User: The target is a DUF86 domain-containing protein from Propionibacteriales.

Target sequence: MRRPEYLYVHEMRAAAARIVDIVGASDLQEPERERDRVDALLWNYTVLGEAAASLSQEFREQHAGIVWRRPIGLRNRIVHGYWSIDTEILIVTAKNDLPGLLEQLDELLICLEQDP

Starting antibody Fv: VH: EVQLVESGAEVKKPGASVKVSCKASGYSFTKYETHWVRQAPGQRLEWMGWIIPNLGITKYSQKFQDRVTITRDTSASTAYMELSSLRSEDTAIYYCARMPLYDDDDENGTAPSYFDYWGQGTLVTVSS VL: QSALTQPASVSGSPGQSITISCTGTSSNVGFLDYVSWFQQHPGKAPKLMLYDVSKRPSGVSSRFSGSKSGNTASLTISGLQAEDEADYYCSSREDLFTWVFGGGTKLTVL

Computed backbone of the complex, before any changes:
């Protein structure tokens, strides 16, 4: 049986990977024509932040190399209705920040799997 | 004063659909998820699904996902739940309830996760 | 579909303390600190009594307290009063985006 922390970290990893794939498929410079992809981005950022928020503060502090507040904060801005948030911010985050996060999450998943 | 006011009782035939409304007042509708929960006579509470108002994003219980549609009108501060292909076992009181989406005091913090205010309930009776 | 397990009924005399249990799994009650308790009088909507395992909303008596150990959350009502007679439900997150309720417990006073 996988630990609950493993499941939520895995959800984060899956959401981050989907975001990178969505952005990598093509530019989102015409949001009206890419509505389904923008909605998928927004959903996956919501999943990413919500999964991070569902982990305990103690667990997040034990793994403070990950900047947990960033995906949580972005999720909060999205659900609050910051619709004026430029899709460029979502794209730039996916290109510049998420690959590093993916590496950190992969390492954490290995760590959680090896826990006695 | 926080209030969720639901539409009036409904009587339906099997196979029909029902749409229940939930009008919010006394709070910012877009700061809360709206959830739907039902209670058949003498039965436990059953969670049905929720909606994030600004995104229009929904999540449904596996039990109801083929028959339930949750929508909203943010300009009217109103959520809707539509249940289709009604059966006699769908006779129940249908509640809406709110849950915070985020922490107003810490934009990067986690929100508390609780249903603090509920509508008065809408009795839906399905009979032939 | 997994419901949280509650005893069907509990009884106590005025002034006593009683405890209602809510047992889930290691992936909901055992992991998440999102257990809530609701009081429901006949013909009324549920009223939130506790959230996040042990926190009381404003206006709820300190006679109501909550705790969790392992996969089981507990509601304790001290100084039992006649008005406490009601149905009590627990709830928990089932996962990131879904919720589940307990089967309910009927509390009888006297």
């Amino acid at each position: 049986m996988r630990r609950p922390e493993y499941l939520y970290v895995h959800e984060m990893r899956a959401a981050a990977a989907r975001i990178v794939d969505i952005v990598g498929a093509s530019d989102l410079q015409e949001p009206e024509r890419e509505r389904d992809r923008v909605d998928a981005l927004l959903w996956n950022y919501t999943v990413l932040g919500e999964a991070a928020a569902s982990l305990s503060q103690e667990f997040r502090e034990q793994h403070a190399g990950i900047v947990w507040r960033r995906p949580i904060g972005l999720r909060n801005r999205i659900v609050h209705g910051y619709w004026s948030i430029d899709t460029e911010i979502l794209i730039v985050t996916a290109k510049n920040d998420l690959p590093g996060l993916l590496e950190q999450l992969d390492e954490l998943l290995i760590c959680l799997e090896q826990d006695p | 004063e926080v209030q969720l006011v639901e539409s009036g009782a409904e009587v339906k035939k099997p196979g029909a659909s029902v749409k229940v409304s939930c009008k919010a007042s006394g709070y910012s509708f877009t700061k809360y998820e709206t959830h739907w929960v039902r209670q058949a006579p003498g039965q436990r509470l059953e969670w049905m699904g929720w909606i994030i108002p600004n995104l229009g994003i929904t999540k449904y219980s596996q039990k109801f996902q083929d028959r339930v549609t949750i929508t909203r009108d943010t300009s009217a501060s109103t959520a809707y739940m539509e249940l289709s292909s009604l059966r006699s076992e769908d006779t129940a009181i249908y509640y809406c309830a709110r849950m915070p989406l985020y922490d107003d005091d810490d934009e990067n913090g986690t929100a508390p996760s609780y249903f603090d205010y509920w509508g008065q309930g809408t009795l839906v009776t399905v009979s032939s | 579909q997994s419901a949280l397990t509650q005893p069907a009924s509990v009884s106590g005399s005025p002034g006593q303390s009683i405890t209602i249990s809510c047992t889930g799994t290691s992936s909901n009650v055992g992991f998440l600190d999102y257990v809530s308790w609701f009081q429901q009088h006949p013909g009324k909507a549920p009223k939130l009594m506790l959230y996040d395992v042990s926190k009381r909303p404003s206006g709820v008596s300190s006679r109501f307290s909550g705790s969790k150990s392992g996969n089981t959350a507990s509601l304790t009502i001290s100084g039992l009063q006649a008005e406490d007679e009601a149905d009590y439900y627990c709830s928990s997150r089932e996962d990131l985006f879904t919720w589940v309720f307990g089967g309910g417990t009927k509390l009888t006073v006297l």

Model: All structures and binding effects here come from computation, not from measurement.

User: Number each chain sequentially, with H: for heavy, L: for light and no prefix for the target. What happens with I to F at position H:57 and F to Y at position L:31?

Model: The pair scores above the starting design and becomes the parent for the next edits. H:I57 touches W43, while the larger phenylalanine also reaches L42. L:Y31 keeps the ring against P4 and Y8, loses contact with E5, and adds a hydrogen bond to the S54 backbone. Nearby, L:L32 now meets S56. Either the broader hydrophobic contact or the new hydroxyl could account for the gain.

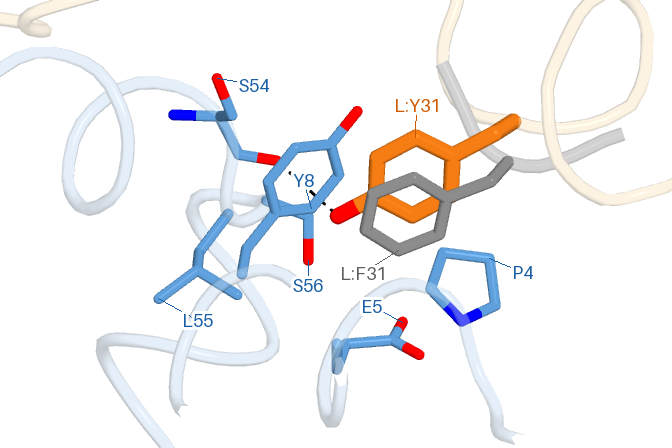
F to Y at position L:31, with the old side chain gray, the new one orange, and target residues including P4, Y8 and S54 blue. These views use one predicted model apiece and draw its polar contacts as dashes; only those that persist from model to model count as bonds in the text.

User: What about Y to S at position L:31 with R to F at position L:93?

Model: This step scores far below the parent, and the antibody cannot be placed reliably. In the parent, L:Y31 lies against P4 and Y8, and L:R93 forms a salt bridge with E50 and a hydrogen bond with S54. Serine is probably too short to replace the ring, and phenylalanine can supply neither polar interaction.

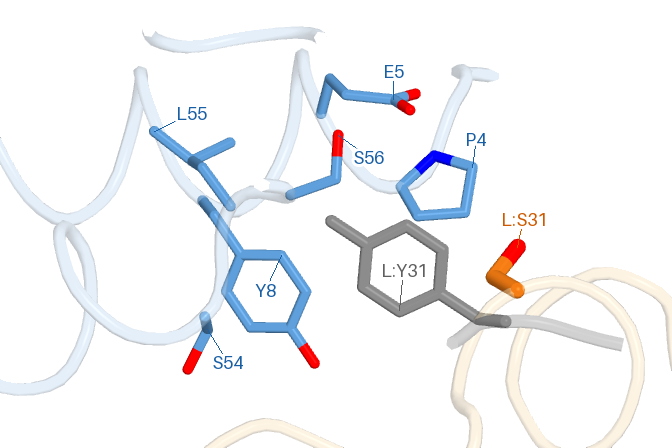
Y to S at position L:31, overlaid on the parent's pose near P4, Y8 and S54.

User: And I to L at position H:52 with F to I at position H:57?

Model: Together they are predicted to destabilize the complex greatly, leaving no dependable model of the contacts. The parent's H:I52 rests on V79, and different branching may fit less well there. Reverting H:57 probably gives up L42, but the starting design accommodates that isoleucine, so the size of the drop is unexplained.

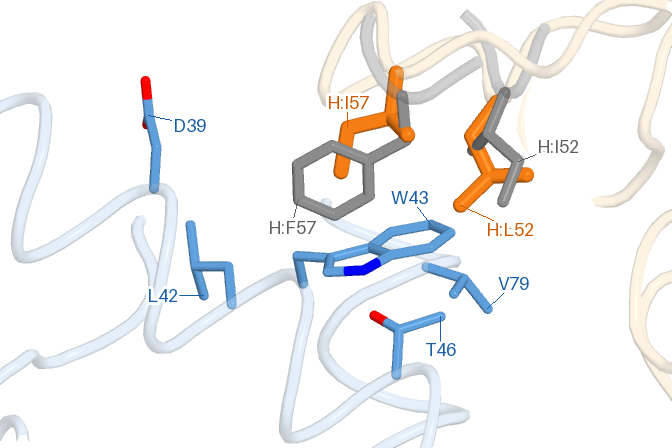
F to I at position H:57 and I to L at position H:52, beside L42, W43 and V79.

User: How do F to L at position H:57 and L to I at position L:96 fare?

Model: They score far below the parent, with an uncertain binding geometry. L:L96 normally sits among Y8, E11, E50 and A51, where isoleucine's branch near the backbone might crowd it. Leucine at H:57 may also cover L42 and W43 less well than a ring. Both positions stay hydrophobic, which suggests that shape matters.

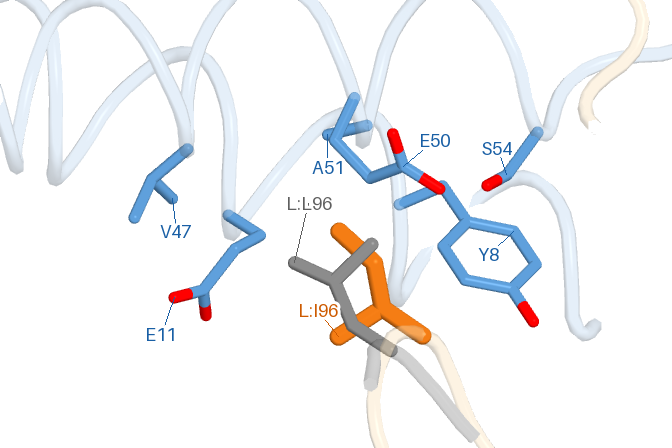
L to I at position L:96, among Y8, E11, E50 and A51.

User: What comes of N to T at position H:54 and A to P at position H:111?

Model: This step is predicted to stabilize the complex, and both edits carry forward. H:N54 hydrogen bonds to the backbones of V79 and H80 and touches G81, whereas threonine keeps only the V79 bond. H:A111 merely grazes E50, but proline settles against A53 and R75. Elsewhere, H:T110 gains a hydrogen bond to R60, L:Y31 meets E5, and L:L32 meets S54. Proline may fill space and stiffen CDR-H3, though this step cannot separate the edits.

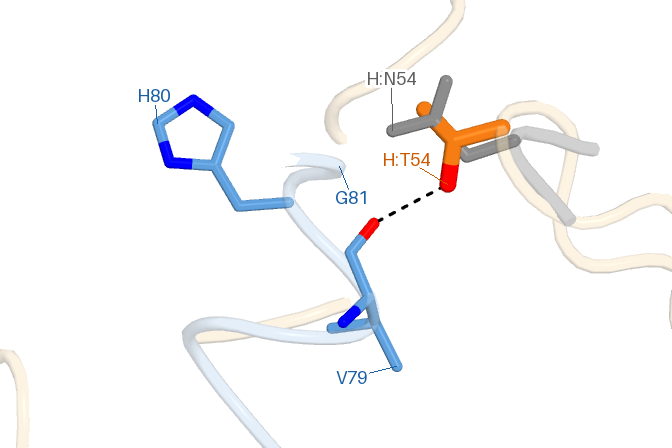
N to T at position H:54, next to V79, H80 and G81.

User: What about L to D at position H:55 with Y to W at position H:102?

Model: The variant scores far below the parent and yields no trustworthy structure. H:L55 lies against V79 and W83, a hydrophobic patch where a charge is probably costly. H:Y102 touches N76 and hydrogen bonds to H80, and the bulkier tryptophan may not fit that space.

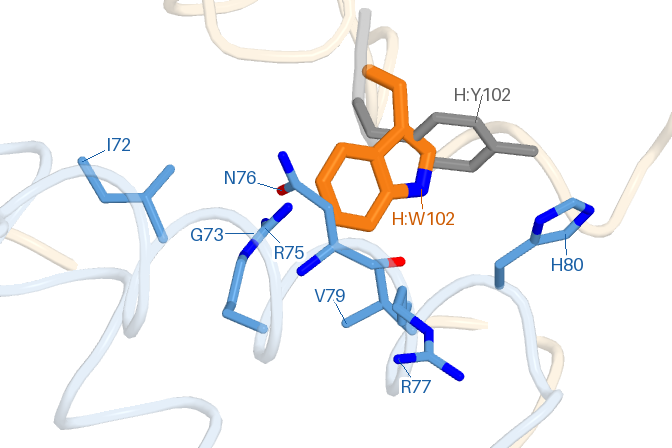
Y to W at position H:102, overlaid on the parent's pose near N76, V79 and H80.

User: And Y to L at position L:34 with L to R at position L:96?

Model: A large destabilization is predicted. L:34 loses its faint contact with A53. L:R96 keeps the leucine's neighbors and adds a salt bridge to E11 and a backbone hydrogen bond with Y8. In CDR-H3, however, the H:D106 salt bridge to R69 disappears, as do the H:N108 contact with G73 and the H:G109 bond to N76. An attractive local charge pair may come at the expense of the wider fit.

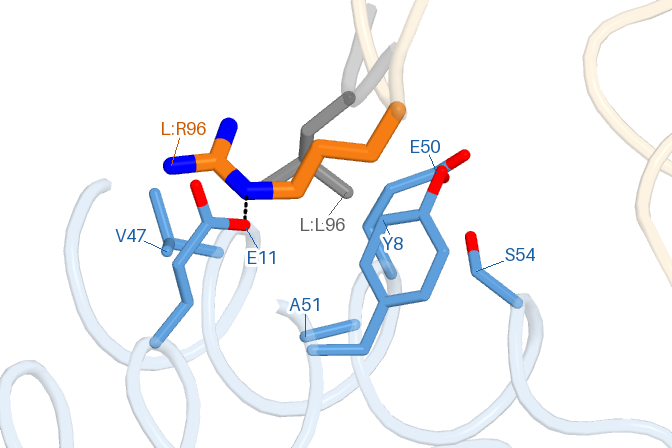
L to R at position L:96, among Y8, E11, E50 and A51.

User: How about Y to D at position H:102 and S to T at position L:26?

Model: They score about level with the parent, which stays unchanged. Like tyrosine, aspartate touches N76 and H80 and hydrogen bonds to H80, so a ring appears dispensable here. L:26 only brushes P4 with either side chain.

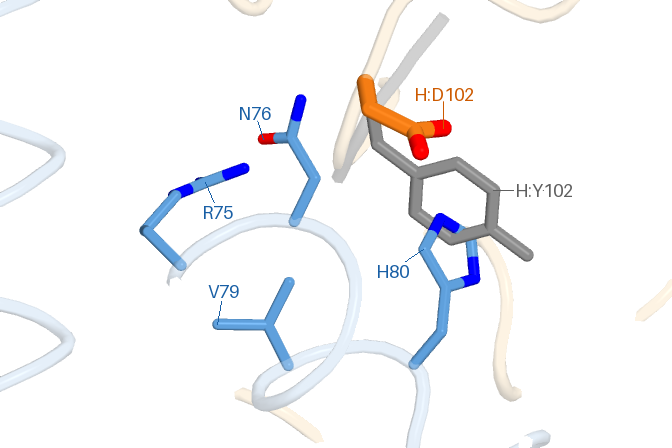
Y to D at position H:102, beside N76 and H80.

User: What do F to W at position H:57 and F to E at position L:97 do?

Model: They are predicted to destabilize the complex severely, and the new contacts cannot be assigned. The parent's L:F97 covers W43, T46, V47 and E50. Glutamate would bring a negative charge onto a largely nonpolar surface beside another acid. Tryptophan at H:57 might also be too large, but its own effect is unknown.

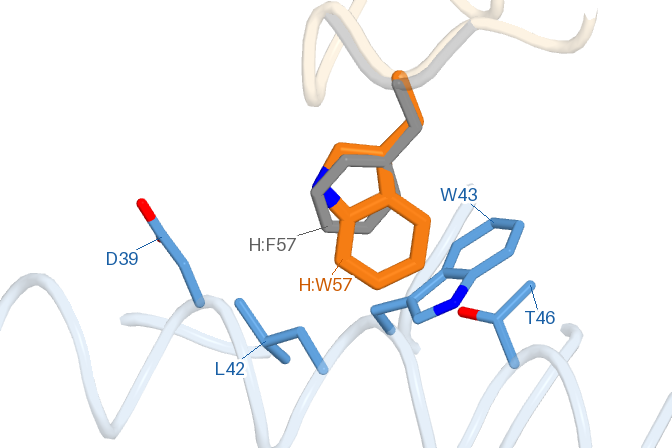
F to W at position H:57, overlaid on the parent's pose near L42 and W43.

User: What about S to I at position L:27 alone?

Model: It scores above the parent and is kept. Serine hardly reaches P4, while isoleucine makes a nonpolar contact with its ring. L:Y31 also adjusts, exchanging its hydrogen bond to the S54 backbone for bonds to E5 and the S56 backbone, and touching L55. The gain belongs to this edit, probably through both the direct contact and its neighbor's adjustment.

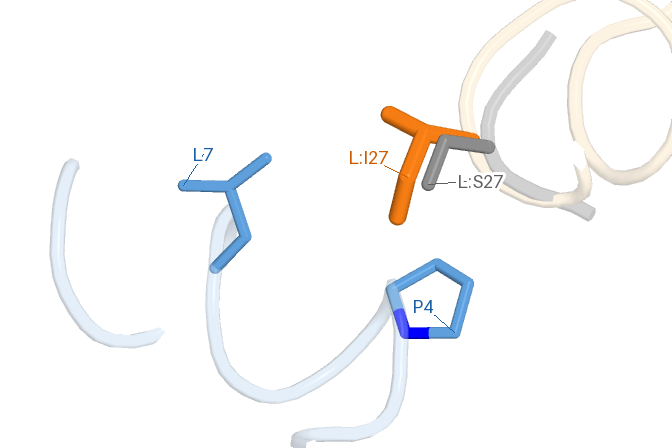
S to I at position L:27, next to P4 and L7.

User: And W to I at position H:50 with R to Y at position L:93?

Model: This pair scores far below the parent, without a convincing placement on the target. H:W50 normally leans on W43, which the smaller isoleucine may not reach. Tyrosine at L:93 can hydrogen bond but lacks the charge to pair with E50. Either loss could be responsible.

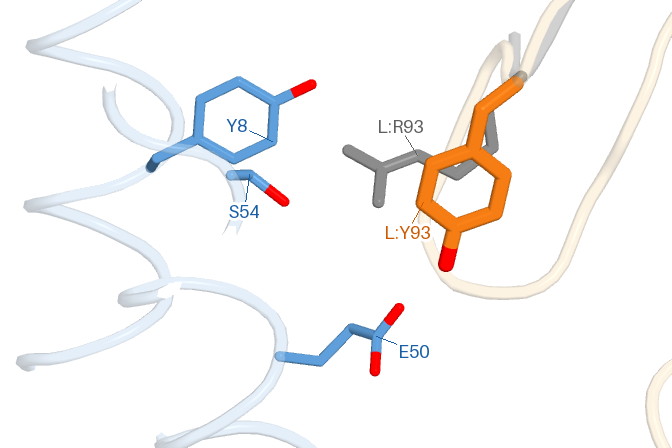
R to Y at position L:93, overlaid on the parent's pose near Y8, E50 and S54.

User: What does P to G at position H:111 do?

Model: It is predicted to destabilize the complex. Proline's contacts with A53 and R75 vanish, and glycine makes no lasting replacement. Although H:T110 picks up R75, H:D106 loses its salt bridge to R69, and H:N108 loses G73 and its hydrogen bond to R77. These losses along the loop suggest that proline holds CDR-H3 in shape, while flexible glycine lets it drift.

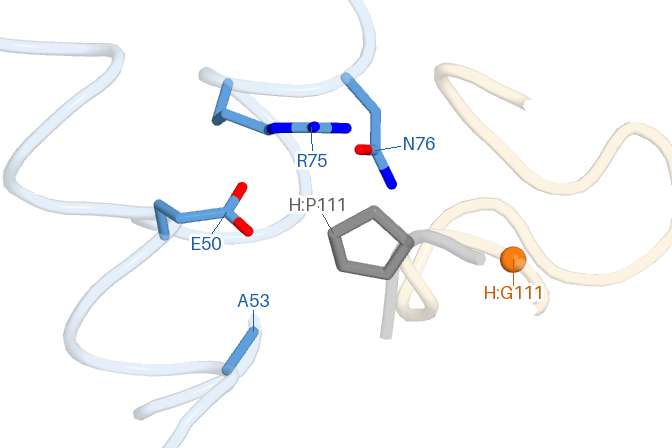
P to G at position H:111, beside A53 and R75.

User: How do N to R at position H:108 and F to I at position L:97 turn out?

Model: They score far below the parent, and the bound arrangement is unresolved. H:N108 sits against R69 and G73 and hydrogen bonds to R77, so another arginine would probably be repelled. Isoleucine at L:97 stays hydrophobic but lacks the broad ring that spans W43 to E50.

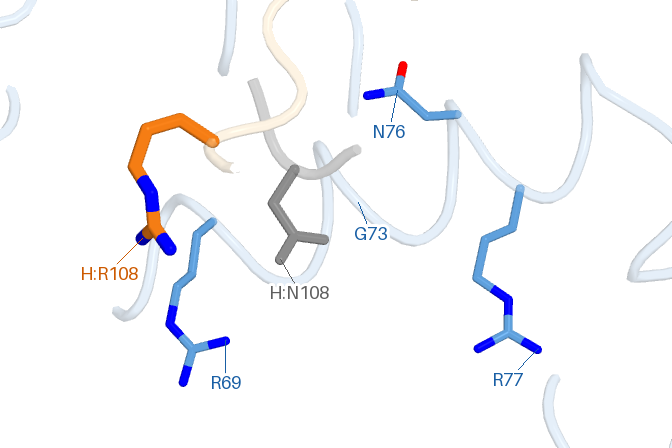
N to R at position H:108, among R69, G73 and R77.

User: What about L to I at position H:55 with G to N at position H:109?

Model: The result scores below the parent. H:55 keeps I78 but trades V79 for Y82. H:N109 preserves the backbone hydrogen bond to N76, yet H:D106 loses R69 and H:N108 loses G73. Glycine may allow a loop shape that asparagine strains, though the shift at H:55 could also contribute.

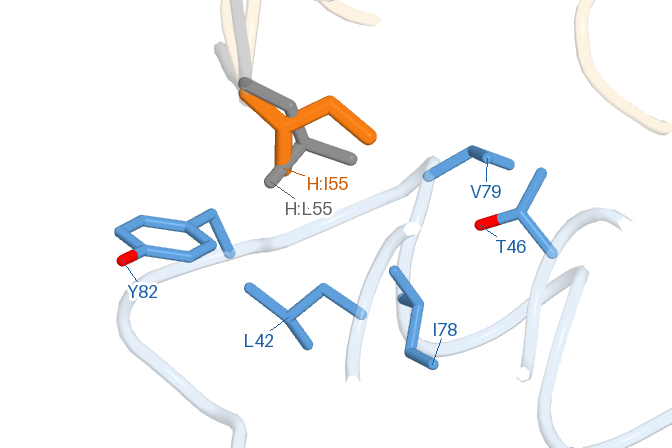
L to I at position H:55, near I78, V79 and Y82.

User: And F to H at position H:57 with R to Y at position L:93?

Model: Strong destabilization is predicted, with no reliable structure to inspect. Histidine is smaller and more polar than phenylalanine, so it probably suits L42 and W43 less well. Tyrosine again removes the charge facing E50. Each replacement of L:R93 so far comes with another edit, so its importance remains an inference.

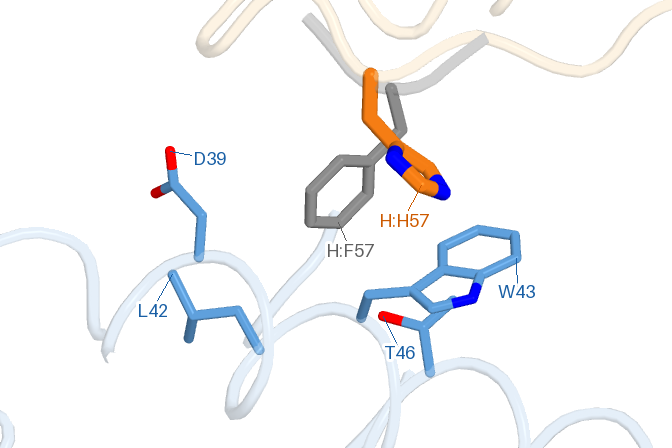
F to H at position H:57, overlaid on the parent's pose near L42 and W43.

User: What happens with Y to F at position H:102 and P to G at position H:111?

Model: This step scores below the parent. Phenylalanine still touches N76 and H80 but has no hydroxyl for the hydrogen bond. Glycine gives up A53 and R75, and the loop loses the same contacts as with that edit alone. Glycine could therefore explain the drop by itself.

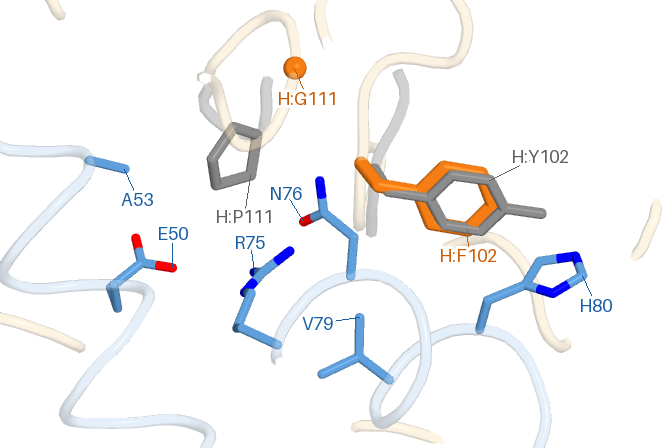
Y to F at position H:102 and P to G at position H:111, with A53, R75, N76 and H80.

User: How about I to M at position H:52?

Model: Predicted stability is essentially unchanged, and the parent stays. Methionine touches V79 as isoleucine does, so this flexible hydrophobic side chain seems an adequate substitute. H:W50 loses W43 and H:L55 loses V79, and the contacts do not explain why that costs so little.

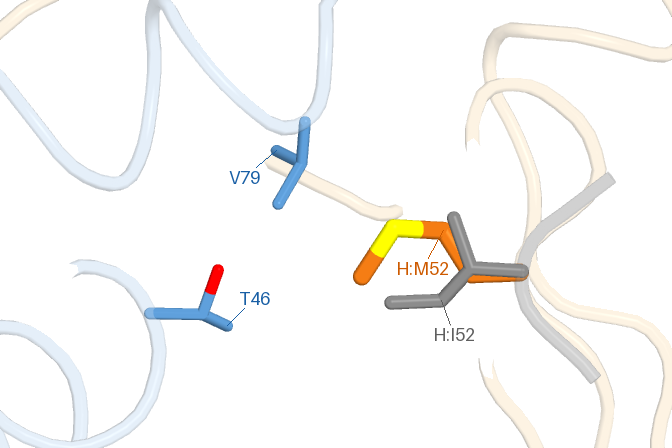
I to M at position H:52, near T46 and V79.

User: Which design comes out best overall?

Model: The one carrying H:T54, H:F57, H:P111, L:I27 and L:Y31. It scores far above the starting design, and its interface is modelled with confidence.

Final design: VH: EVQLVESGAEVKKPGASVKVSCKASGYSFTKYETHWVRQAPGQRLEWMGWIIPTLGFTKYSQKFQDRVTITRDTSASTAYMELSSLRSEDTAIYYCARMPLYDDDDENGTPPSYFDYWGQGTLVTVSS VL: QSALTQPASVSGSPGQSITISCTGTSINVGYLDYVSWFQQHPGKAPKLMLYDVSKRPSGVSSRFSGSKSGNTASLTISGLQAEDEADYYCSSREDLFTWVFGGGTKLTVL

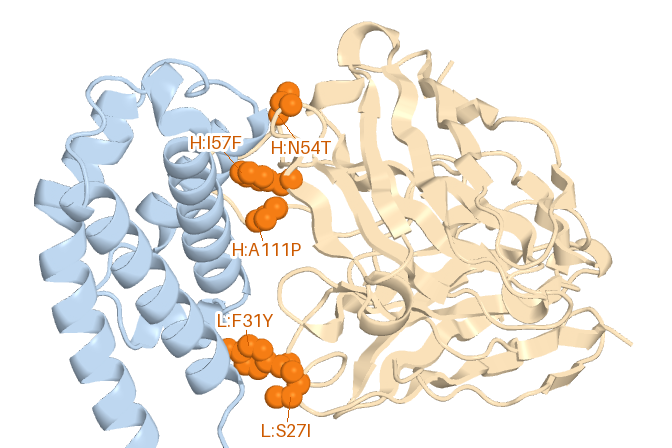
The whole final complex, with the target pale blue, the binder pale orange, and side chains that differ from the start as orange spheres.

User: What does this target want from a binder?

Model: The predictions favor well-fitted hydrophobic side chains: aromatic H:W50, H:F57 and L:F97 around W43, aliphatic H:I52 and H:L55 at V79, and L:L96 between Y8 and A51. They also favor L:Y31 hydrogen bonding near E5 and S56, a positive L:R93 facing E50, and a CDR-H3 shape that keeps H:D106, H:N108 and H:G109 against R69, R77 and N76. Single edits give the clearest support to isoleucine at L:27 and proline at H:111. There is some latitude for methionine at H:52 and aspartate at H:102.

The predictions disfavor glycine at H:111. With less certainty, because the edits come in pairs, they also argue against charges at H:55, L:96 or L:97, arginine at H:108, a small side chain at L:31, and replacing H:F57 or L:R93.